# Shaping a nanobody against a bacterial HEPN domain protein

The target is a bacterial HEPN domain-containing protein, and the sequence used here may represent just one domain of it. The site is a helical surface that mixes charged, polar and hydrophobic side chains. The binder is a 126-residue nanobody, with three loops (CDR1, CDR2 and CDR3) available for recognition.

Target sequence: MLAQYRINQAYEALQEAELLFNNMMNPRSVINRLYYAMFYSVLALLVYEQYGSSKHKGVISYFNKRFIKEGIFPEKTAKVINKAFEMRIRGDYEEYSELTREEVQPFIEGAKDFVHTIEEHLKKFQLV

Starting nanobody: QVQLVESGGGLVQAGDSLRLSCAASGRIFSGDSMGWFRQALGKEREFVAVIQGYNNRTYYTDSVKGRFTISRDNAKNTVYLQMNSLKPEDTAVYYCARAGFLLESELPKPEKYDYWGQGTQVTVSS

Modelled complex:
Amino acid sequence: MLAQYRINQAYEALQEAELLFNNMMNPRSVINRLYYAMFYSVLALLVYEQYGSSKHKGVISYFNKRFIKEGIFPEKTAKVINKAFEMRIRGDYEEYSELTREEVQPFIEGAKDFVHTIEEHLKKFQLV
Amino acid sequence: QVQLVESGGGLVQAGDSLRLSCAASGRIFSGDSMGWFRQALGKEREFVAVIQGYNNRTYYTDSVKGRFTISRDNAKNTVYLQMNSLKPEDTAVYYCARAGFLLESELPKPEKYDYWGQGTQVTVSS
């Protein structure tokens, strides 16, 4: 139930990101929604782990250590969320930082692939 | 590997009802969109109805609103199209279609769907 709720949040965030992108909205808003889509899907994955923090850096670090370094998902999976997290943080404290549509556009498909990969894993093991 | 098997088509009279079924095989994801398109003789395939998995929202072409209802039975991995108050203009081959995650603006576009059923004929006589 909680894991499925998080997966649904992930897909909703993807829809919001592409709507923002297609309506020529601020690229920082788009990357933020794409990051959250991936982040929510990781939270779904972690429901079944003995890990209790929702702090972003901790969640990403645990995901990298538990699921990437141990070979459960390929390293390319980690790259998309790690880069999106970096782009999101840079925008938060660098008010005049220019993030372009061209920089964000590849993350639309990247986030879709990320969320799909997580859900495929959860369904394979009947956790959602 | 997804297969879609339609059933429920037939010959009926104007005003009748029919229910189409589409049984899907393989793993279905929360982001998937499943729906119905139709193609009348000599015309292009057109959007009829679609349901999205993660939010259960439904979308219809204007000409069928209020008459057709799409629904999904997750336990049977089956999508239904209940067609009420059928008109001769509804005569067509009805195709079940499935795609991964689609934006709302993409839902009516047949080129966005990866998997298609064989089609089932619906004929409505006056």

Residues are numbered sequentially along each chain, without an antibody numbering scheme. All structures and binding effects described here are computed, and none has been measured.

In the starting model, the nanobody's CDR1 (Arg27 to Ser30) lies mainly against the target's stretch from His116 to Lys124, and also reaches Gln4 and Tyr11. Tyr54 of CDR2 and Phe101 and Leu103 of CDR3 cover the target's helix from Asn8 to Glu18. Each candidate makes one nanobody substitution in the running best, which at first is the starting design.

## Candidate 1: p.Phe29Trp

Phe29 in CDR1 rests against the target's His116, Glu119, Glu120 and Lys123. This substitution enlarges its ring to an indole.

Predicted binding is weaker, and the substitution is dropped. The model cannot place the nanobody reliably, so there are no new contacts to interpret. Tryptophan may simply be too broad for the space between these side chains.

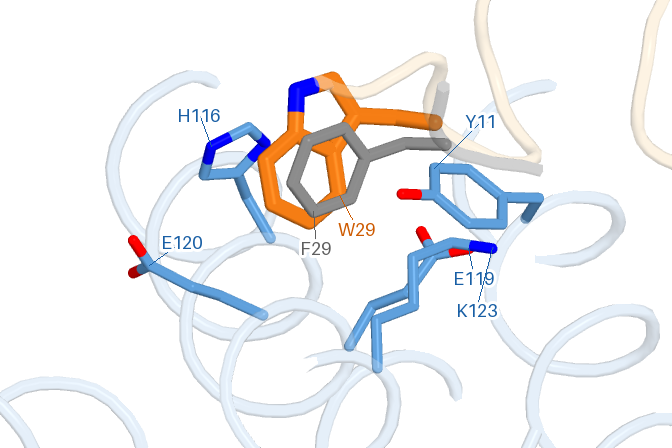
Close-up of p.Phe29Trp, with the old side chain in gray, the new one in orange, and the target's Tyr11, His116, Glu119, Glu120 and Lys123 in blue. Each close-up shows one of several predicted models, with close polar atoms joined by dashes; only those that persist from model to model count as bonds in the text.

## Candidate 2: p.Arg27Gln

Arg27, also in CDR1, lies alongside the target's Lys123 and Lys124. Glutamine shortens it and removes a positive charge near those lysines.

The candidate ranks about level with the running best, which stays. Gln27 keeps the Lys123 contact, and the backbone of the nanobody's Leu102 gains a hydrogen bond to the target's Gln15. Arginine's charge appears dispensable in this setting.

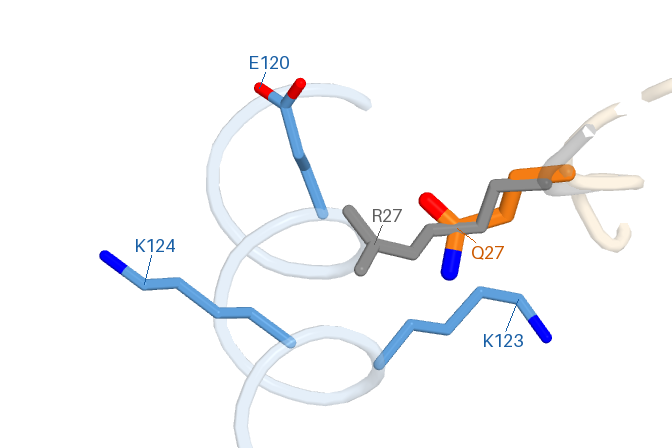
The p.Arg27Gln substitution beside the target's Glu120, Lys123 and Lys124.

## Candidate 3: p.Leu102Gln

Leu102 in CDR3 only grazes the target's Gln15. Glutamine puts a polar amide in place of its hydrophobic branch.

The change is predicted to diminish binding and is not kept. No dependable bound arrangement emerges. Since leucine has so little target contact to lose, its hydrophobic side chain may instead help hold the loop in shape.

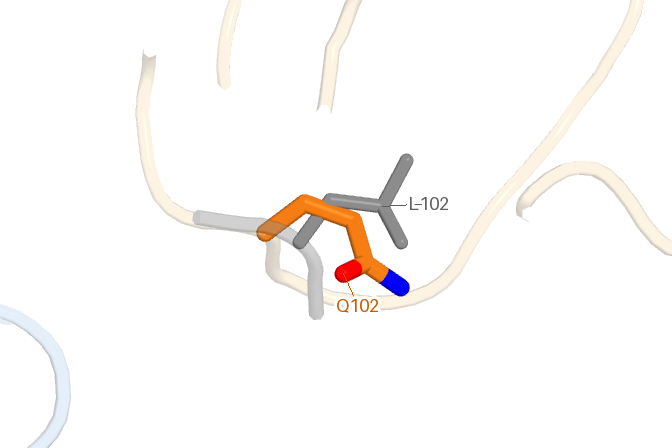
An overlay of p.Leu102Gln on the earlier design's pose, with no target residue close enough to draw.

## Candidate 4: p.Arg27Lys

Lysine retains the positive charge of Arg27, the CDR1 residue lying against the target's Lys123 and Lys124, but replaces its flat guanidinium with an amine.

Predicted binding is essentially unchanged, so arginine remains. Lys27 just brushes the target's Glu120, Lys123 and Lys124, while the nanobody's Arg57 gains a salt bridge to the target's Glu12. Together with the glutamine result, this suggests a tolerant position at the rim of the interface.

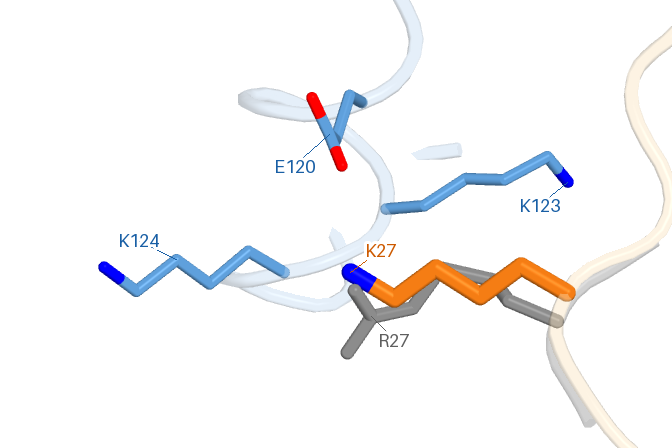
The p.Arg27Lys substitution near the target's Glu120, Lys123 and Lys124.

## Candidate 5: p.Phe101Leu

Phe101 in CDR3 nestles among the target's Tyr11, Leu14, Gln15 and Lys112. Leucine is also hydrophobic, but smaller and without a ring.

This candidate is expected to be a weaker binder and is set aside. Leu101 reaches only Tyr11. CDR1 loosens too: Arg27 loses the target's Lys123, and Phe29 loses Glu119. Hydrophobicity alone seems insufficient, probably because it takes the reach of a ring to span this patch.

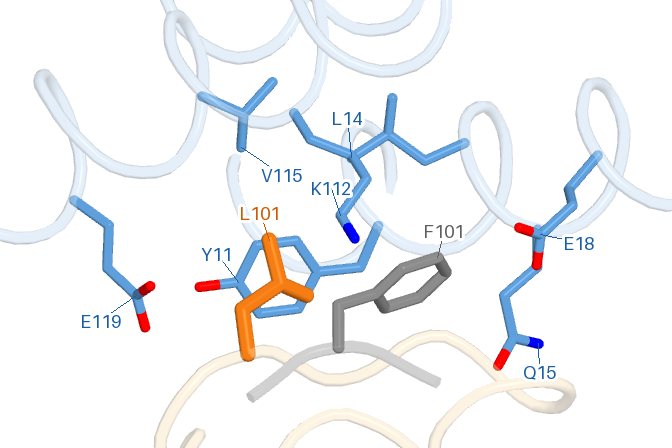
The p.Phe101Leu substitution among target residues including Tyr11, Leu14, Gln15 and Lys112.

## Candidate 6: p.Phe29Ile

Isoleucine puts a compact, branched side chain where the ring of Phe29 meets the target's His116, Glu119, Glu120 and Lys123.

The ranking hardly moves, and phenylalanine stays. Ile29 contacts only Lys123, and the nanobody's Ser30 no longer rests on the target's Tyr11. New hydrogen bonds, however, join the nanobody's Gln52, Tyr54 and Ser105 to the target's Gln15, Glu12 and Glu18, respectively. These may offset the lost packing, so an unchanged rank need not mean an unchanged interface.

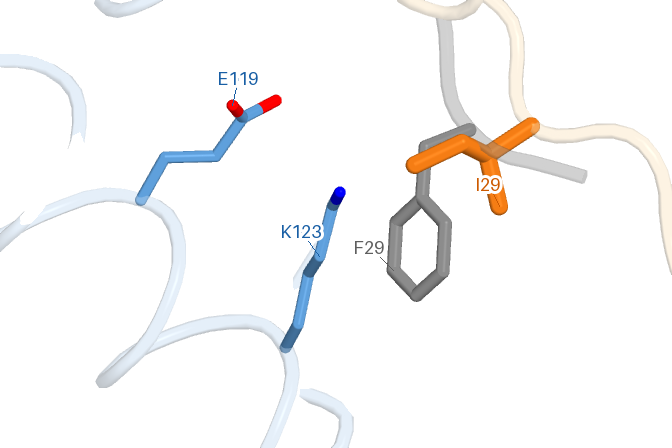
The p.Phe29Ile substitution by the target's Glu119 and Lys123, with the old binder laid onto the new pose.

## Candidate 7: p.Phe101Ile

Here isoleucine replaces the CDR3 ring that touches the target's Tyr11, Leu14, Gln15 and Lys112.

Predicted binding is much weaker, and the running best stands. The model finds no convincing placement for the nanobody. Isoleucine lacks the ring's reach, as leucine does, and its branching next to the backbone may make the fit poorer still.

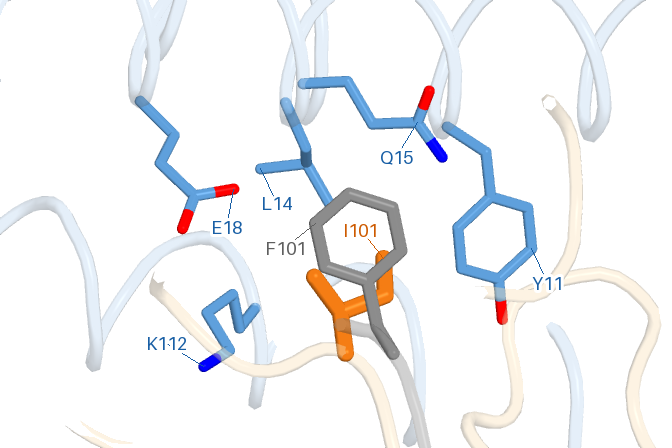
The p.Phe101Ile substitution with the target's Tyr11, Leu14, Gln15, Glu18 and Lys112.

## Candidate 8: p.Leu102Glu

Glutamate introduces a negative charge at Leu102, whose only target contact is a light touch on Gln15.

The candidate ranks far lower and is discarded. Its position on the target is too uncertain to yield contacts. The result fits the idea that this part of CDR3 needs a hydrophobic side chain, since a charge is harder to shield from water than glutamine's neutral amide.

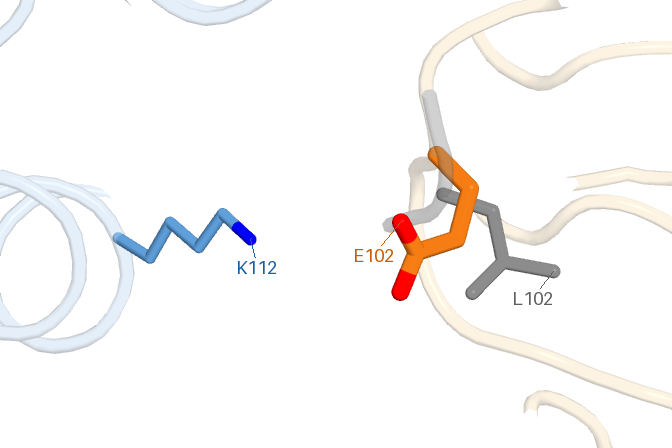
An overlay of p.Leu102Glu on the earlier design's pose, near the target's Lys112.

## Candidate 9: p.Phe101Gly

Glycine removes the entire side chain with which Phe101 engages the target's Tyr11, Leu14, Gln15 and Lys112.

This is predicted to diminish binding sharply, so Phe101 is retained. No trustworthy complex results. Glycine presumably leaves the patch uncovered and makes the loop more flexible. With every smaller replacement ranking lower, the ring looks like an anchor.

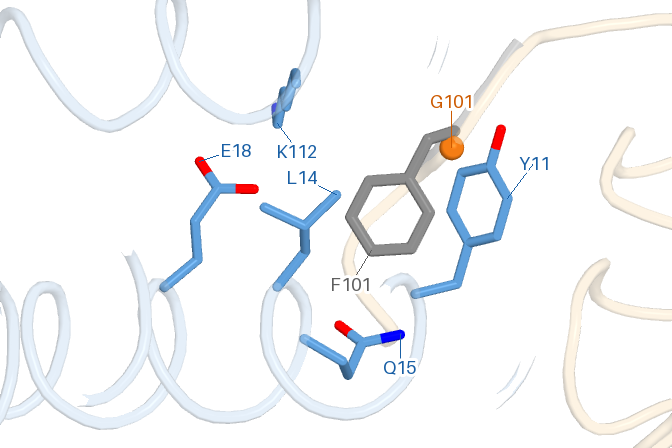
An overlay of p.Phe101Gly on the earlier design's pose, with the target's Tyr11, Leu14, Gln15, Glu18 and Lys112.

## Candidate 10: p.Gly53Leu

Gly53 in CDR2 makes no consistent contact with the target. Leucine adds bulk and restricts the backbone right beside Tyr54.

The substitution is predicted to boost binding, and this candidate becomes the running best. Leu53 also stays clear of the target, but the nanobody's Tyr54 gains a hydrogen bond to the target's Glu12, and Arg57 forms a salt bridge with the same glutamate. The benefit is probably indirect, through a steadier CDR2. The new bonds alone do not explain it, since each has appeared before without improving the rank.

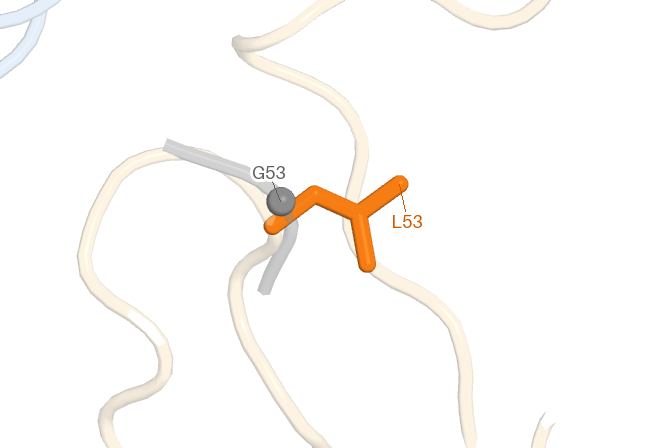
The p.Gly53Leu substitution, with no target residue near enough to be shown.

## Candidate 11: p.Phe29Tyr

On the design carrying Leu53, tyrosine adds a hydroxyl to the Phe29 ring, which lies against the target's His116, Glu119, Glu120 and Lys123.

The candidate is expected to bind about as well as the running best and is not adopted. Tyr29 touches the same residues and makes no new hydrogen bond. The hydroxyl seems to be accommodated at little cost or gain, unlike the wider ring of tryptophan.

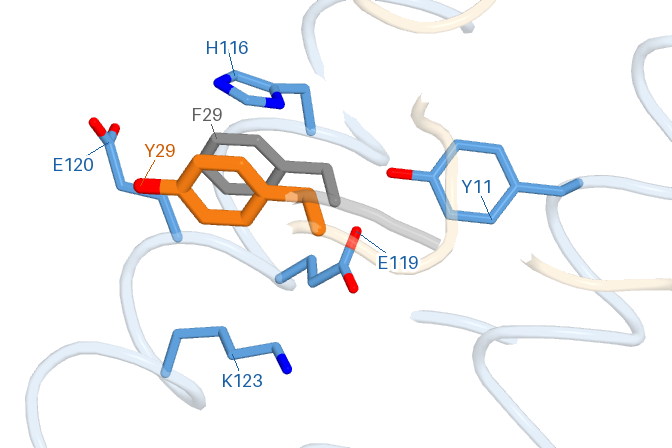
The p.Phe29Tyr substitution with the target's Tyr11, His116, Glu119, Glu120 and Lys123.

## Candidate 12: p.Tyr54Arg

Tyr54 in CDR2 lies across the target's Asn8, Tyr11 and Glu12, and hydrogen-bonds to Glu12. Arginine exchanges the ring for a flexible, positively charged chain.

It ranks far worse, and tyrosine is kept. Arg54 forms a salt bridge with Glu12 and a hydrogen bond to Gln15, and still touches Tyr11, but no longer lies against Asn8 or Glu12. In CDR1, Phe29 loses the target's His116 and Glu119, and Ser30 loses Tyr11. The ring likely helps seat both loops, a role that pairing opposite charges does not replace.

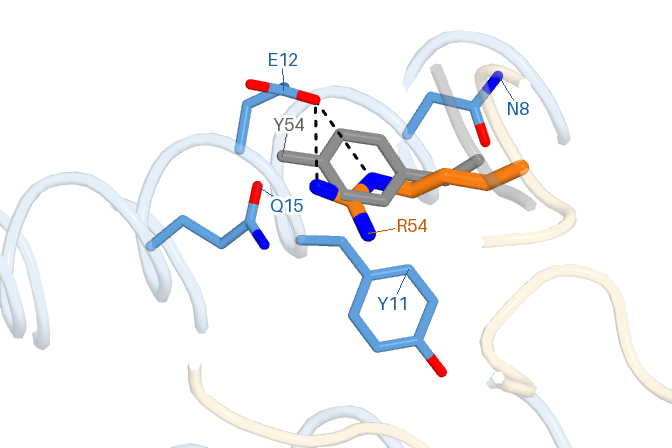
The p.Tyr54Arg substitution facing the target's Asn8, Tyr11, Glu12 and Gln15.

## Candidate 13: p.Ser30Val

Ser30 in CDR1 hydrogen-bonds to the target's Gln4 and Glu119, rests on Tyr11, and also holds Glu119 through its backbone. Valine is slightly larger and has no hydroxyl.

Predicted binding is weaker, so serine stays. Val30 keeps only the backbone bond to Glu119. The nanobody's Leu103 picks up contact with the target's Lys112, apparently too little to compensate. This spot seems to suit a small hydroxyl that can satisfy the polar groups around it.

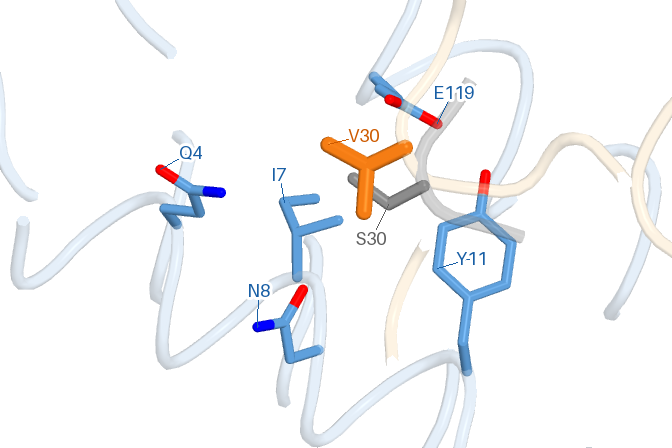
The p.Ser30Val substitution among the target's Gln4, Ile7, Asn8, Tyr11 and Glu119.

## Candidate 14: p.Ser105Tyr

Ser105 in CDR3 makes only glancing contact with the target's Asn22. Tyrosine carries its hydroxyl much farther out, on an aromatic ring.

The candidate ranks higher and takes over as the running best, carrying both Leu53 and Tyr105. Tyr105 hydrogen-bonds to Asn22. Elsewhere, the nanobody's Arg27 gains a salt bridge to the target's Glu120, while Arg57 loses its bridge to Glu12. The longer side chain plausibly secures an edge of the site that serine could scarcely reach.

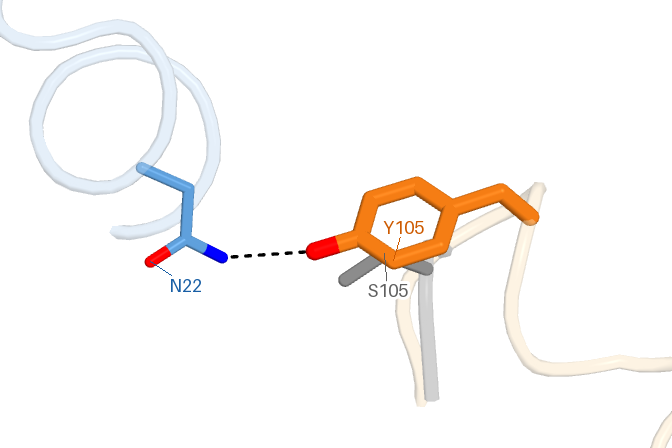
The p.Ser105Tyr substitution next to the target's Asn22.

## Candidate 15: p.Leu102Ile

In the running best, Leu102 has no persistent target contact. Isoleucine keeps its size and hydrophobicity but moves the branch closer to the backbone.

This candidate is expected to be a stronger binder, and the substitution is carried forward. Ile102 itself only skims the target's Gln15. Nearby, the backbone of the nanobody's Glu104 gains a hydrogen bond to Gln15 and Tyr105 settles against the target's Leu19, although Tyr54 loses a hydrogen bond to Gln15. Given how the polar replacements fare, position 102 probably shapes CDR3 through hydrophobic packing, with isoleucine presenting the neighboring residues better.

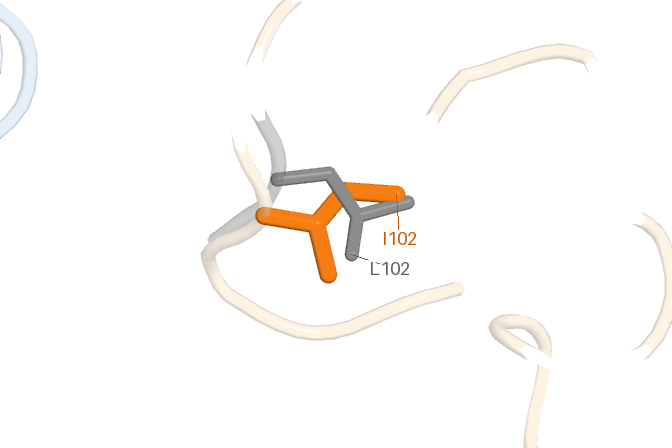
The p.Leu102Ile substitution, with no target residue within drawing distance.

## What this target wants from a binder

The overall best design combines p.Gly53Leu, p.Ser105Tyr and p.Leu102Ile. It ranks far higher than the starting nanobody, and its interface is predicted with confidence.

Final nanobody: QVQLVESGGGLVQAGDSLRLSCAASGRIFSGDSMGWFRQALGKEREFVAVIQLYNNRTYYTDSVKGRFTISRDNAKNTVYLQMNSLKPEDTAVYYCARAGFILEYELPKPEKYDYWGQGTQVTVSS

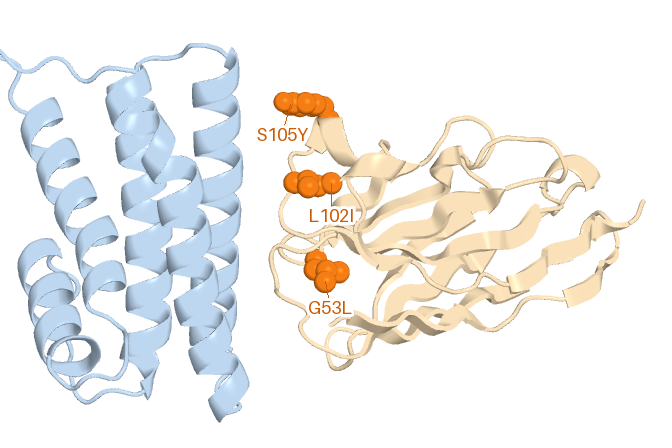
The whole final complex, with the target in pale blue, the nanobody in pale orange and the side chains that differ from the start as orange spheres.

The predictions favor aromatic rings on either side of the target's Tyr11: the nanobody's Phe101, which also meets Leu14, Gln15 and Lys112, and Tyr54, which also covers Asn8 and Glu12. They favor a small hydroxyl at nanobody position 30, bonding to the target's Gln4 and Glu119. At position 105 they prefer tyrosine, which reaches the target's Leu19 and Asn22, while the neighboring Leu103 rests on Glu18 and Leu19.

Away from direct contact, the predictions favor leucine over glycine at nanobody position 53 and isoleucine at 102, probably for their effects on loop shape. Position 29, facing the target's His116, Glu119 and Glu120, accepts phenylalanine, tyrosine or isoleucine. Position 27 accepts arginine, lysine or glutamine in the starting design, though neither alternative is tested once the salt bridge to the target's Glu120 has formed.

The predictions argue against tryptophan at 29, valine at 30, smaller side chains at 101 and polar or acidic ones at 102. They also argue against giving up the ring at 54 for an arginine salt bridge.